# Substitutions in a minibinder against bacterial cytidine deaminase

The target was a bacterial cytidine deaminase, with the sequence: MILTKSILSAYEKGLAAQENSYAPYSNFKVGAALKVQGSDEIFVGCNVENASYGATICAERNAIWSSVAKLGKQKLDFLIVITNTEEPSVPCALCLQVLSEFDEGDLPIYLANHEGIKYMIYLCELLPRPFTSFPKNNEVVIE

The starting minibinder was: QTLTSVRRTLASIIRAGDRDGLRREVRRLRRARRRLRRLLRRMPISRRRRLYRQLIAAIEDNDVDAVIQVVRELDA

Predicted complex (target, then binder):
């Protein structure tokens, strides 16, 4: 696993963002740090829970949407996800699907906790067949 | 210019132990980062494309030590 200066810097920013997590229902605190291609800026996020769990926003989506709000749609460079668990957690399926709008599948996702970056896994290894198009050319089967 | 020729040039400088030359070449390549990213997008998804993606990221960071590590991985 090769860690650049940018990745190590982003880890520290994501760790700081994790401190702002609002997770009173689960105590599962998540920070995220995102680098997009063509910018030196690190976009951060943290999870913001809601009593209605369907309204909860994950750290990863928070960071992605912040980058789009500032720079518009950009290709991704890497993502770091920081959890307050002994074994770092992977992004949820919703976050993986959102990431797939911005990357072809070879996005490196670094999984970390307070001790540092523990693993790296590619987006396509977690979600090999994302929903990418409506079935215009894929006819519905009629019995 | 191809990503293979970029790697070969960097590998040659690394083998020569020319750290100042490596820093200069990385800065030169960083100025062409949009072209490097276009070349990368033409490669099919593979282990090799993933390593070239890491190489370009290291170049964009001006991270000479990371460039050395990725070039060694590409040559392995």
């Amino acid at each position: 696993m090769i860690l650049t200066k940018s990745i190590l810097s982003a880890y520290e920013k994501g760790l700081a963002a994790q401190e702002n997590s609002y997770a009173p229902y689960s105590n599962f605190k998540v920070g995220a740090a995102l680098k997009v291609q063509g910018s030196d800026e690190i976009f951060v996020g943290c999870n913001v829970e809601n009593a209605s769990y369907g309204a909860t926003i994950c750290a990863e989506r928070n960071a992605i949407w912040s980058s789009v709000a500032k720079l518009g749609k950009q290709k991704l460079d890497f993502l770091i996800v920081i959890t307050n668990t002994e074994e770092p957690s992977v992004p949820c399926a919703l976050c993986l699907q959102v990431l797939s709008e911005f990357d072809e599948g070879d996005l490196p996702i670094y999984l970390a906790n307070h001790e540092g970056i523990k693993y790296m896994i590619y987006l396509c290894e977690l979600l090999p067949r994302p929903f990418t198009s409506f079935p215009k050319n894929n006819e519905v089967v009629i019995e | 210019q191809t990503l293979t020729s970029v790697r070969r040039t960097l590998a040659s400088i690394i083998r020569a132990g020319d750290r100042d030359g490596l820093r200069r070449e990385v800065r030169r390549l960083r100025r062409a980062r949009r072209r490097l990213r276009r070349l990368l997008r033409r490669m099919p998804i593979s282990r090799r494309r993933r390593l070239y993606r890491q190489l370009i990221a290291a170049i964009e960071d001006n991270d000479v030590d990371a460039v050395i590590q990725v070039v060694r991985e590409l040559d392995a």

All structures and binding effects described here were inferred by computation, and none was observed experimentally.

## Helix 1 and the face of helix 3

The first variant changed I to V at position 14, in the binder's helix 1. Under this substitution, predicted affinity held roughly steady. Neither version could be placed on the target with confidence, so there were no contacts to interpret. The starting design remained the baseline.

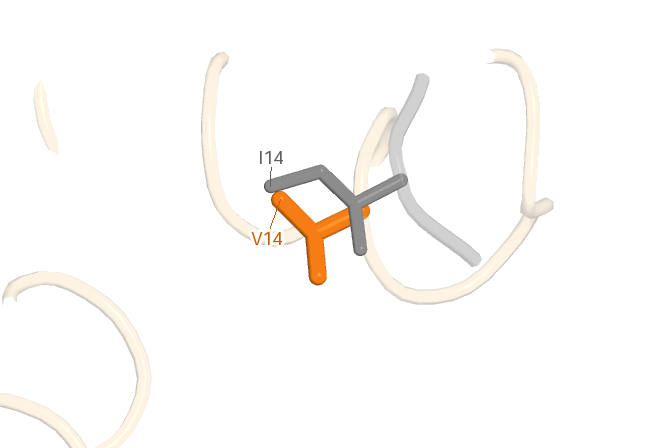
I to V at position 14, with the old side chain gray and the new one orange; target residues, blue in these close-ups, are too distant to appear. In every panel, a dashed line is a polar contact in that particular model; the text counts only contacts that most of the models share.

Engineered into helix 3, A to M at position 57 and E to S at position 60 greatly tightened predicted binding. The binder now had a credible pose, with M57 resting against target F78 and P108, while S60 made no consistent contact. Methionine's long, flexible side chain plausibly reached a nonpolar patch that alanine could not, although removing the glutamate may also have helped. Both substitutions entered the baseline.

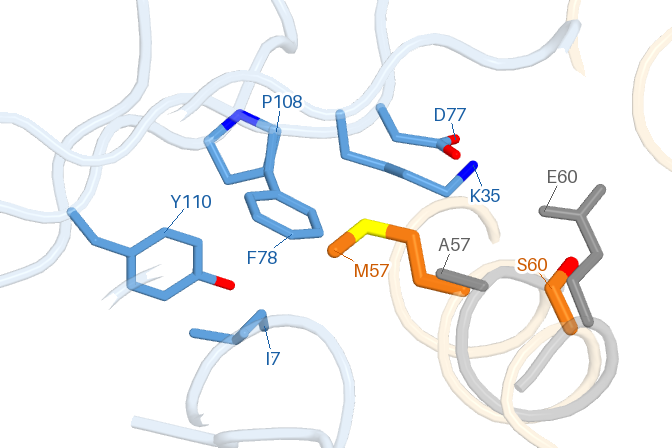
A to M at position 57 and E to S at position 60, with target I7, K35, D77, F78, P108 and Y110.

## Position 53 and the loop after helix 3

Against the new baseline, R to H at position 53 was predicted to make a poorer binder. From helix 3, R53 had hydrogen-bonded to the backbone of target L76, D77 and D106, formed salt bridges with D103 and D106, and lain against D106, L107 and P108. Histidine kept the contact with target P108 and gained packing and a hydrogen bond with Y122. Being shorter and mostly uncharged, it probably could not replace arginine in this cluster of carboxylates and backbone oxygens. R53 stayed.

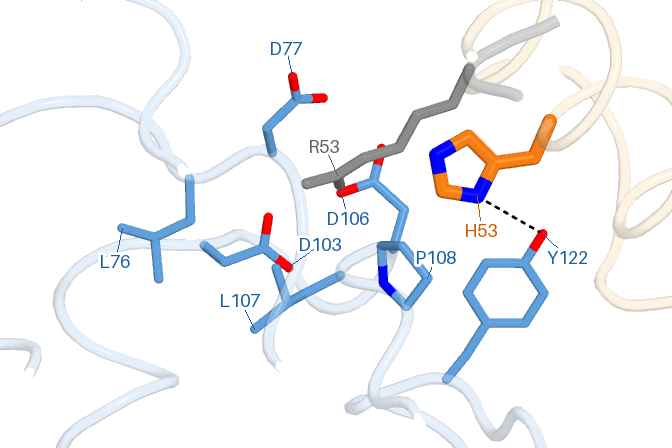
R to H at position 53, with target L76, D77, D103, D106, L107, P108 and Y122.

Next came N to D at position 62, in the loop after helix 3, and the computed verdict was inconsequential. Both side chains only grazed target K5. A negative charge near a lysine might look attractive, but no salt bridge formed, and the baseline kept N62.

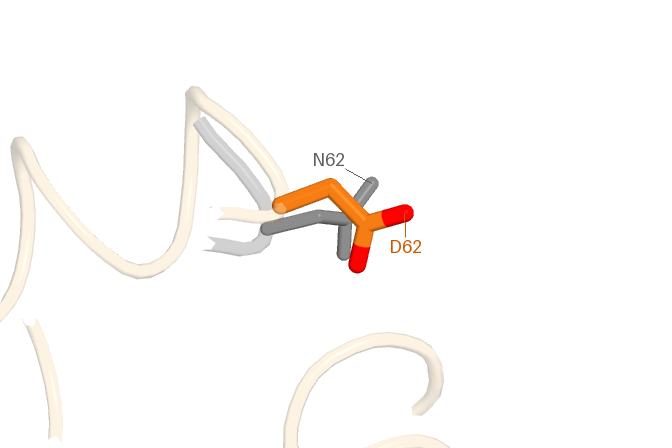
N to D at position 62, with no target residue near enough to draw.

For predicted binding, R to M at position 53 together with D to S at position 63 was very harmful. M53 lay against target P108, M120 and Y122 but made none of arginine's polar bonds. In the loop, D63 had touched target K5 and hydrogen-bonded to its backbone, whereas S63 had no lasting contact. The pose shifted, and binder R37 and R41 found new salt bridges with target D106 and E104, respectively. These apparently could not compensate for losing two polar attachments, and neither substitution was kept.

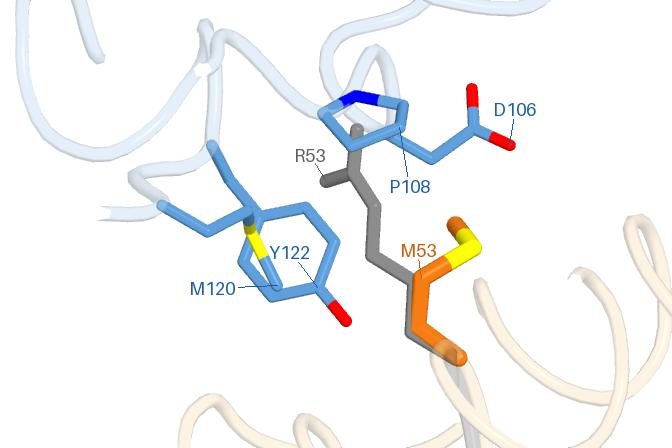
R to M at position 53, with the old binder laid onto the new pose and target D106, P108, M120 and Y122 shown.

## The flanking helices and the start of helix 3

Under R to M at position 37 and E to A at position 73, predicted affinity went down. In helix 2, methionine preserved the packing against target Q37 but could not reproduce arginine's salt bridge with target D77. In helix 4, alanine gave up a faint contact with target I2. Binder R33 also came near the like charge of target K35. Losing the arginine's polar tip was a plausible cause, though the pairing left this uncertain. The baseline was unchanged.

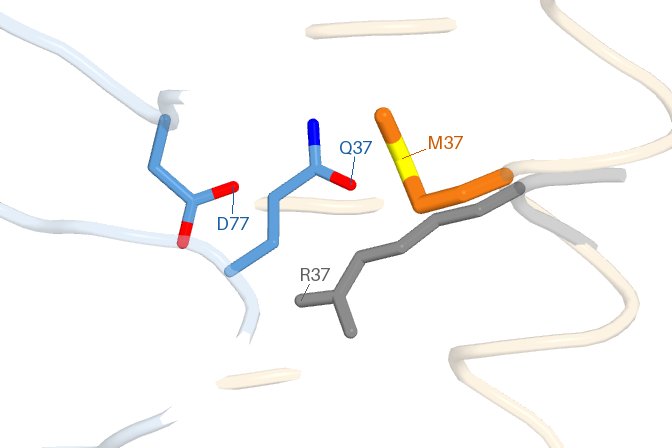
R to M at position 37, with target Q37 and D77.

Introduced together, Q to M at position 1 and R to P at position 48 tightened predicted binding. Neither the binder's N-terminal residue nor position 48 held a steady contact with the target before or after, so the contacts did not explain the gain. Proline is often well tolerated in the first turn of a helix and might have steadied the start of helix 3, but that was conjecture. Both substitutions were carried forward.

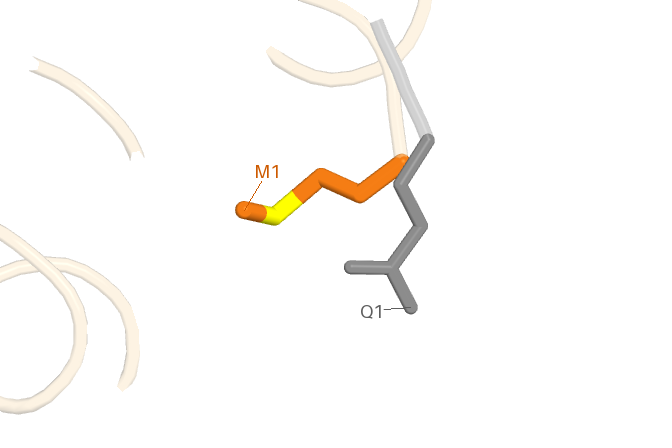
Q to M at position 1, with no target residue within drawing range.

Compared with this baseline, R to K at position 49 plus A to V at position 58, both in helix 3, was predicted to make a much poorer binder. R49 had formed salt bridges with both target E104 and D106; lysine kept the first and merely rested against D106. V58 pressed on target T4, which alanine had only brushed. Elsewhere, binder R30 lost its salt bridge with target D40, and binder D63 let go of target K5. Lysine's smaller charged group, crowding by the branched valine, or both could have been responsible. The pair was discarded.

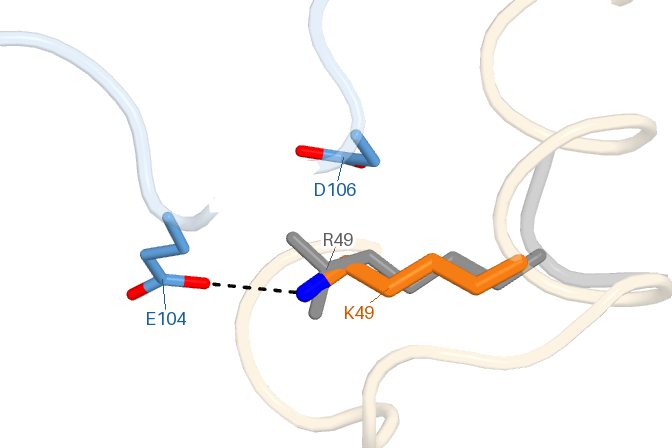
R to K at position 49, with target E104 and D106.

## The middle of helix 3 and its adjoining loops

The following variant changed Q to F at position 54, and the computed verdict was strongly beneficial. Glutamine had offered a hydrogen bond to target Y122. Phenylalanine instead nestled against target I2, P108, M120 and Y122, a largely nonpolar surface well suited to an aromatic ring.

Neighboring contacts adjusted. Binder R50 gained packing and a salt bridge with target D106, while binder R53 lost its bridge to that residue. Binder R37 also lost its bridge to target D77, and binder M57 left target P108. Covering the hydrophobic patch seemed to outweigh these losses, and F54 joined the baseline.

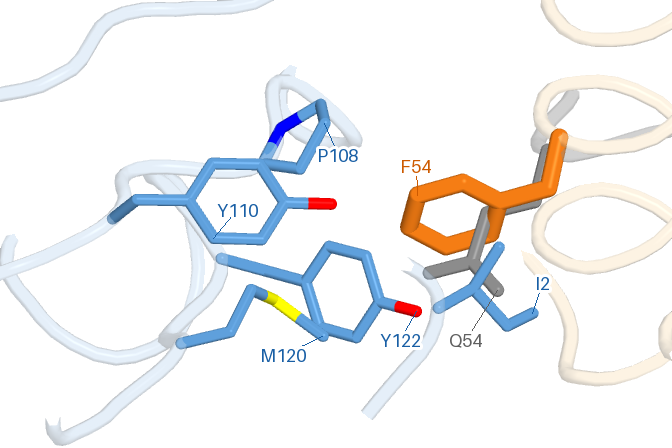
Q to F at position 54, with target I2, P108, Y110, M120 and Y122.

For binding to the target, M to I at position 57 with D to S at position 61 was predicted to be harmful. M57 had by now settled against target I7, D77 and F78, and the shorter, branched isoleucine missed I7. At the end of helix 3, D61 had hydrogen-bonded to target T4 and S6 and to the backbone of K5 and S6. Serine retained only a glancing contact with S6. Both substitutions shortened a side chain's reach, so either might have explained the decline, and neither was adopted.

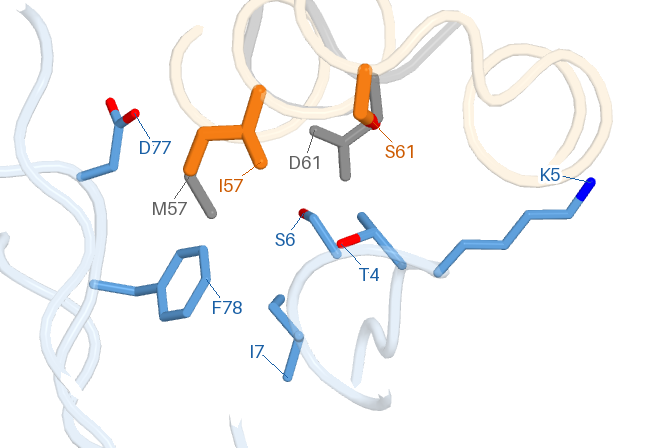
M to I at position 57 and D to S at position 61, with target T4, K5, S6, I7, D77 and F78.

Under S to N at position 46, in the loop before helix 3, predicted affinity stayed about level. Both residues only skimmed target D106, and binder Q69 lost its contact with target I2 at no evident cost. Exchanging small polar groups at this edge appeared to matter little, and S46 was retained.

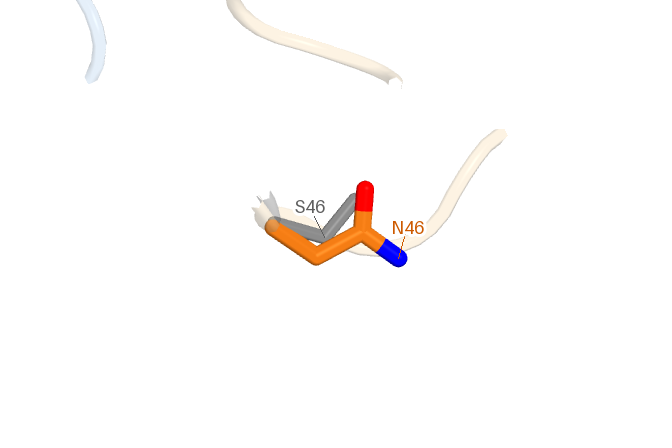
S to N at position 46, with no target residue close enough to show.

Engineered into the baseline, F to Y at position 54 loosened predicted binding. Tyrosine still lay against target I2 and P108 and added packing and a hydrogen bond with Y110, but it lost M120 and Y122. Accommodating the hydroxyl may have drawn the ring away from part of the patch. As with glutamine, a hydrogen bond here seemed worth less than broad nonpolar contact. F54 stayed.

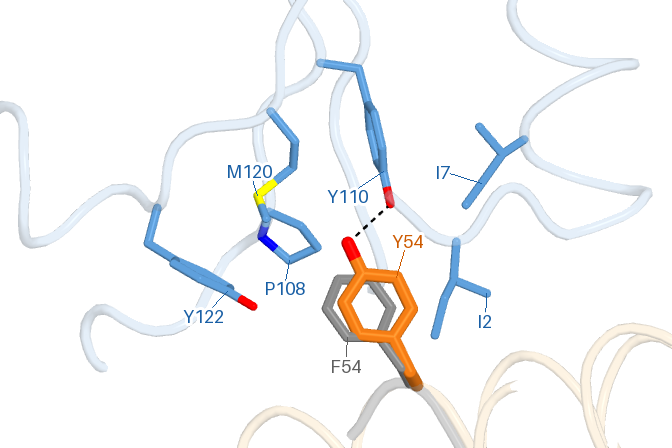
F to Y at position 54, with target I2, I7, P108, Y110, M120 and Y122.

## Charged side chains on helices 2 and 3 and nearby loops

Against the baseline, R to K at position 50 combined with A to R at position 58 was predicted to leave a far poorer binder. K50 still touched target Y122 but lost arginine's packing and salt bridge with target D106. R58 met target T4 and formed a salt bridge with D77, while approaching the positive charge of K35. Binder R30 again parted from target D40.

Both larger residues tried at position 58 had therefore accompanied steep predicted losses, suggesting limited room there. Each, however, had come with an arginine-to-lysine substitution that could also have been to blame. This pair was dropped too.

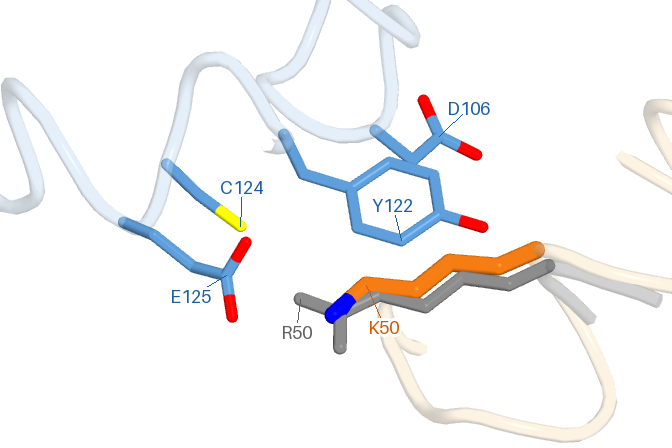
R to K at position 50, with target D106, Y122, C124 and E125.

Another variant paired R to W at position 41 with N to Q at position 62; its computed effect was negligible. In helix 2, tryptophan removed a like-charge encounter with target K75, kept the packing there, and added packing and a hydrogen bond with target Q37. Q62 only grazed target K5, as asparagine had. Meanwhile, the salt bridge with target D106 passed from binder R50 to R53, and binder M57 lost target F78. Gains and losses may have cancelled, and the baseline stood.

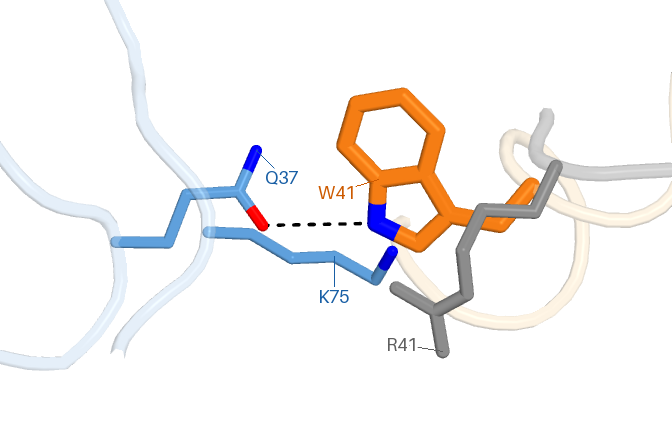
R to W at position 41, with target Q37 and K75.

For predicted binding, R to F at position 37 along with I to E at position 45 was detrimental. F37 still leaned on target Q37 but lacked arginine's hydrogen bond to that residue's backbone. In the loop before helix 3, I45 had rested on target D106, and glutamate put a negative charge beside that aspartate. Repulsion and the missing hydrogen bond were both reasonable explanations. Neither substitution was carried forward.

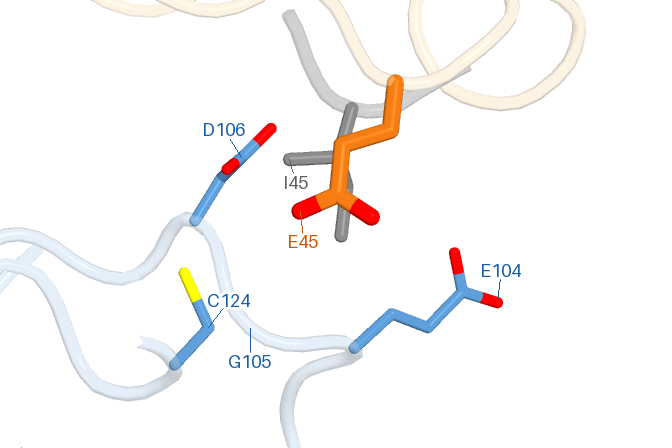
I to E at position 45, with target E104, G105, D106 and C124.

Under R to K at position 53 and D to N at position 63, predicted affinity fell sharply. In the baseline, R53 had bonded to the backbone of target L76, D77 and D106, paired with D103 and touched P108, while D63 had held target K5. The variant had no reliable pose at all. Lysine keeps the charge but lacks arginine's broad, flat array of hydrogen-bond donors, and asparagine keeps aspartate's shape but loses its charge. Either difference could have mattered, and the pair was rejected.

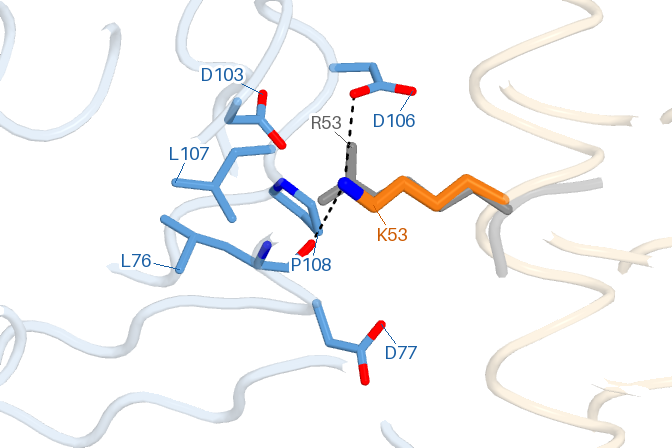
R to K at position 53, with target L76, D77, D103, D106, L107 and P108.

## The whole interface

The best design overall was the baseline established by Q to F at position 54: MTLTSVRRTLASIIRAGDRDGLRREVRRLRRARRRLRRLLRRMPISRPRRLYRFLIMAISDNDVDAVIQVVRELDA

It also carried M1, P48, M57 and S60. It had a confidently modelled interface and was predicted to bind far better than the starting design.

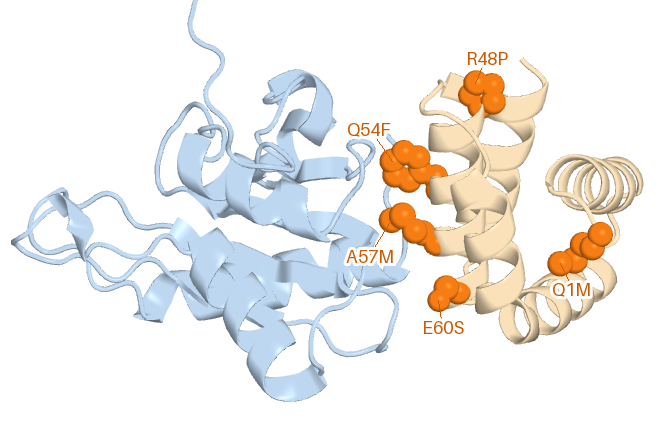
The final complex, with the target pale blue, the binder pale orange and side chains that differ from the start as orange spheres.

The predictions favored a hydrophobic center on helix 3, surrounded by specific polar contacts. Position 54 did best with a nonpolar aromatic ring covering target I2, P108, M120 and Y122. Beside it, methionine at position 57 reached target I7, D77 and F78, and binder A66, Q69 and V70 added packing against target T4 and I2.

At the target's acidic loop around D103, E104 and D106, the predictions favored arginines at binder positions 49, 50 and 53. The case was clearest for R53, the only one replaced on its own. At the target's N-terminal segment, they favored binder D61 and D63 as hydrogen-bond acceptors, though these were only tested in pairs. On helix 2, binder R30 paired with target D40, and R37 bonded to the backbone of target Q37.

The substitutions tried at positions 41, 46 and 62 made little predicted difference. A hydroxyl on the ring at position 54 was disfavored. So, with the uncertainty of paired substitutions, were bulk at position 58, an acid at position 45, nonpolar residues at position 37, and lysine in place of the contacting arginines on helix 3.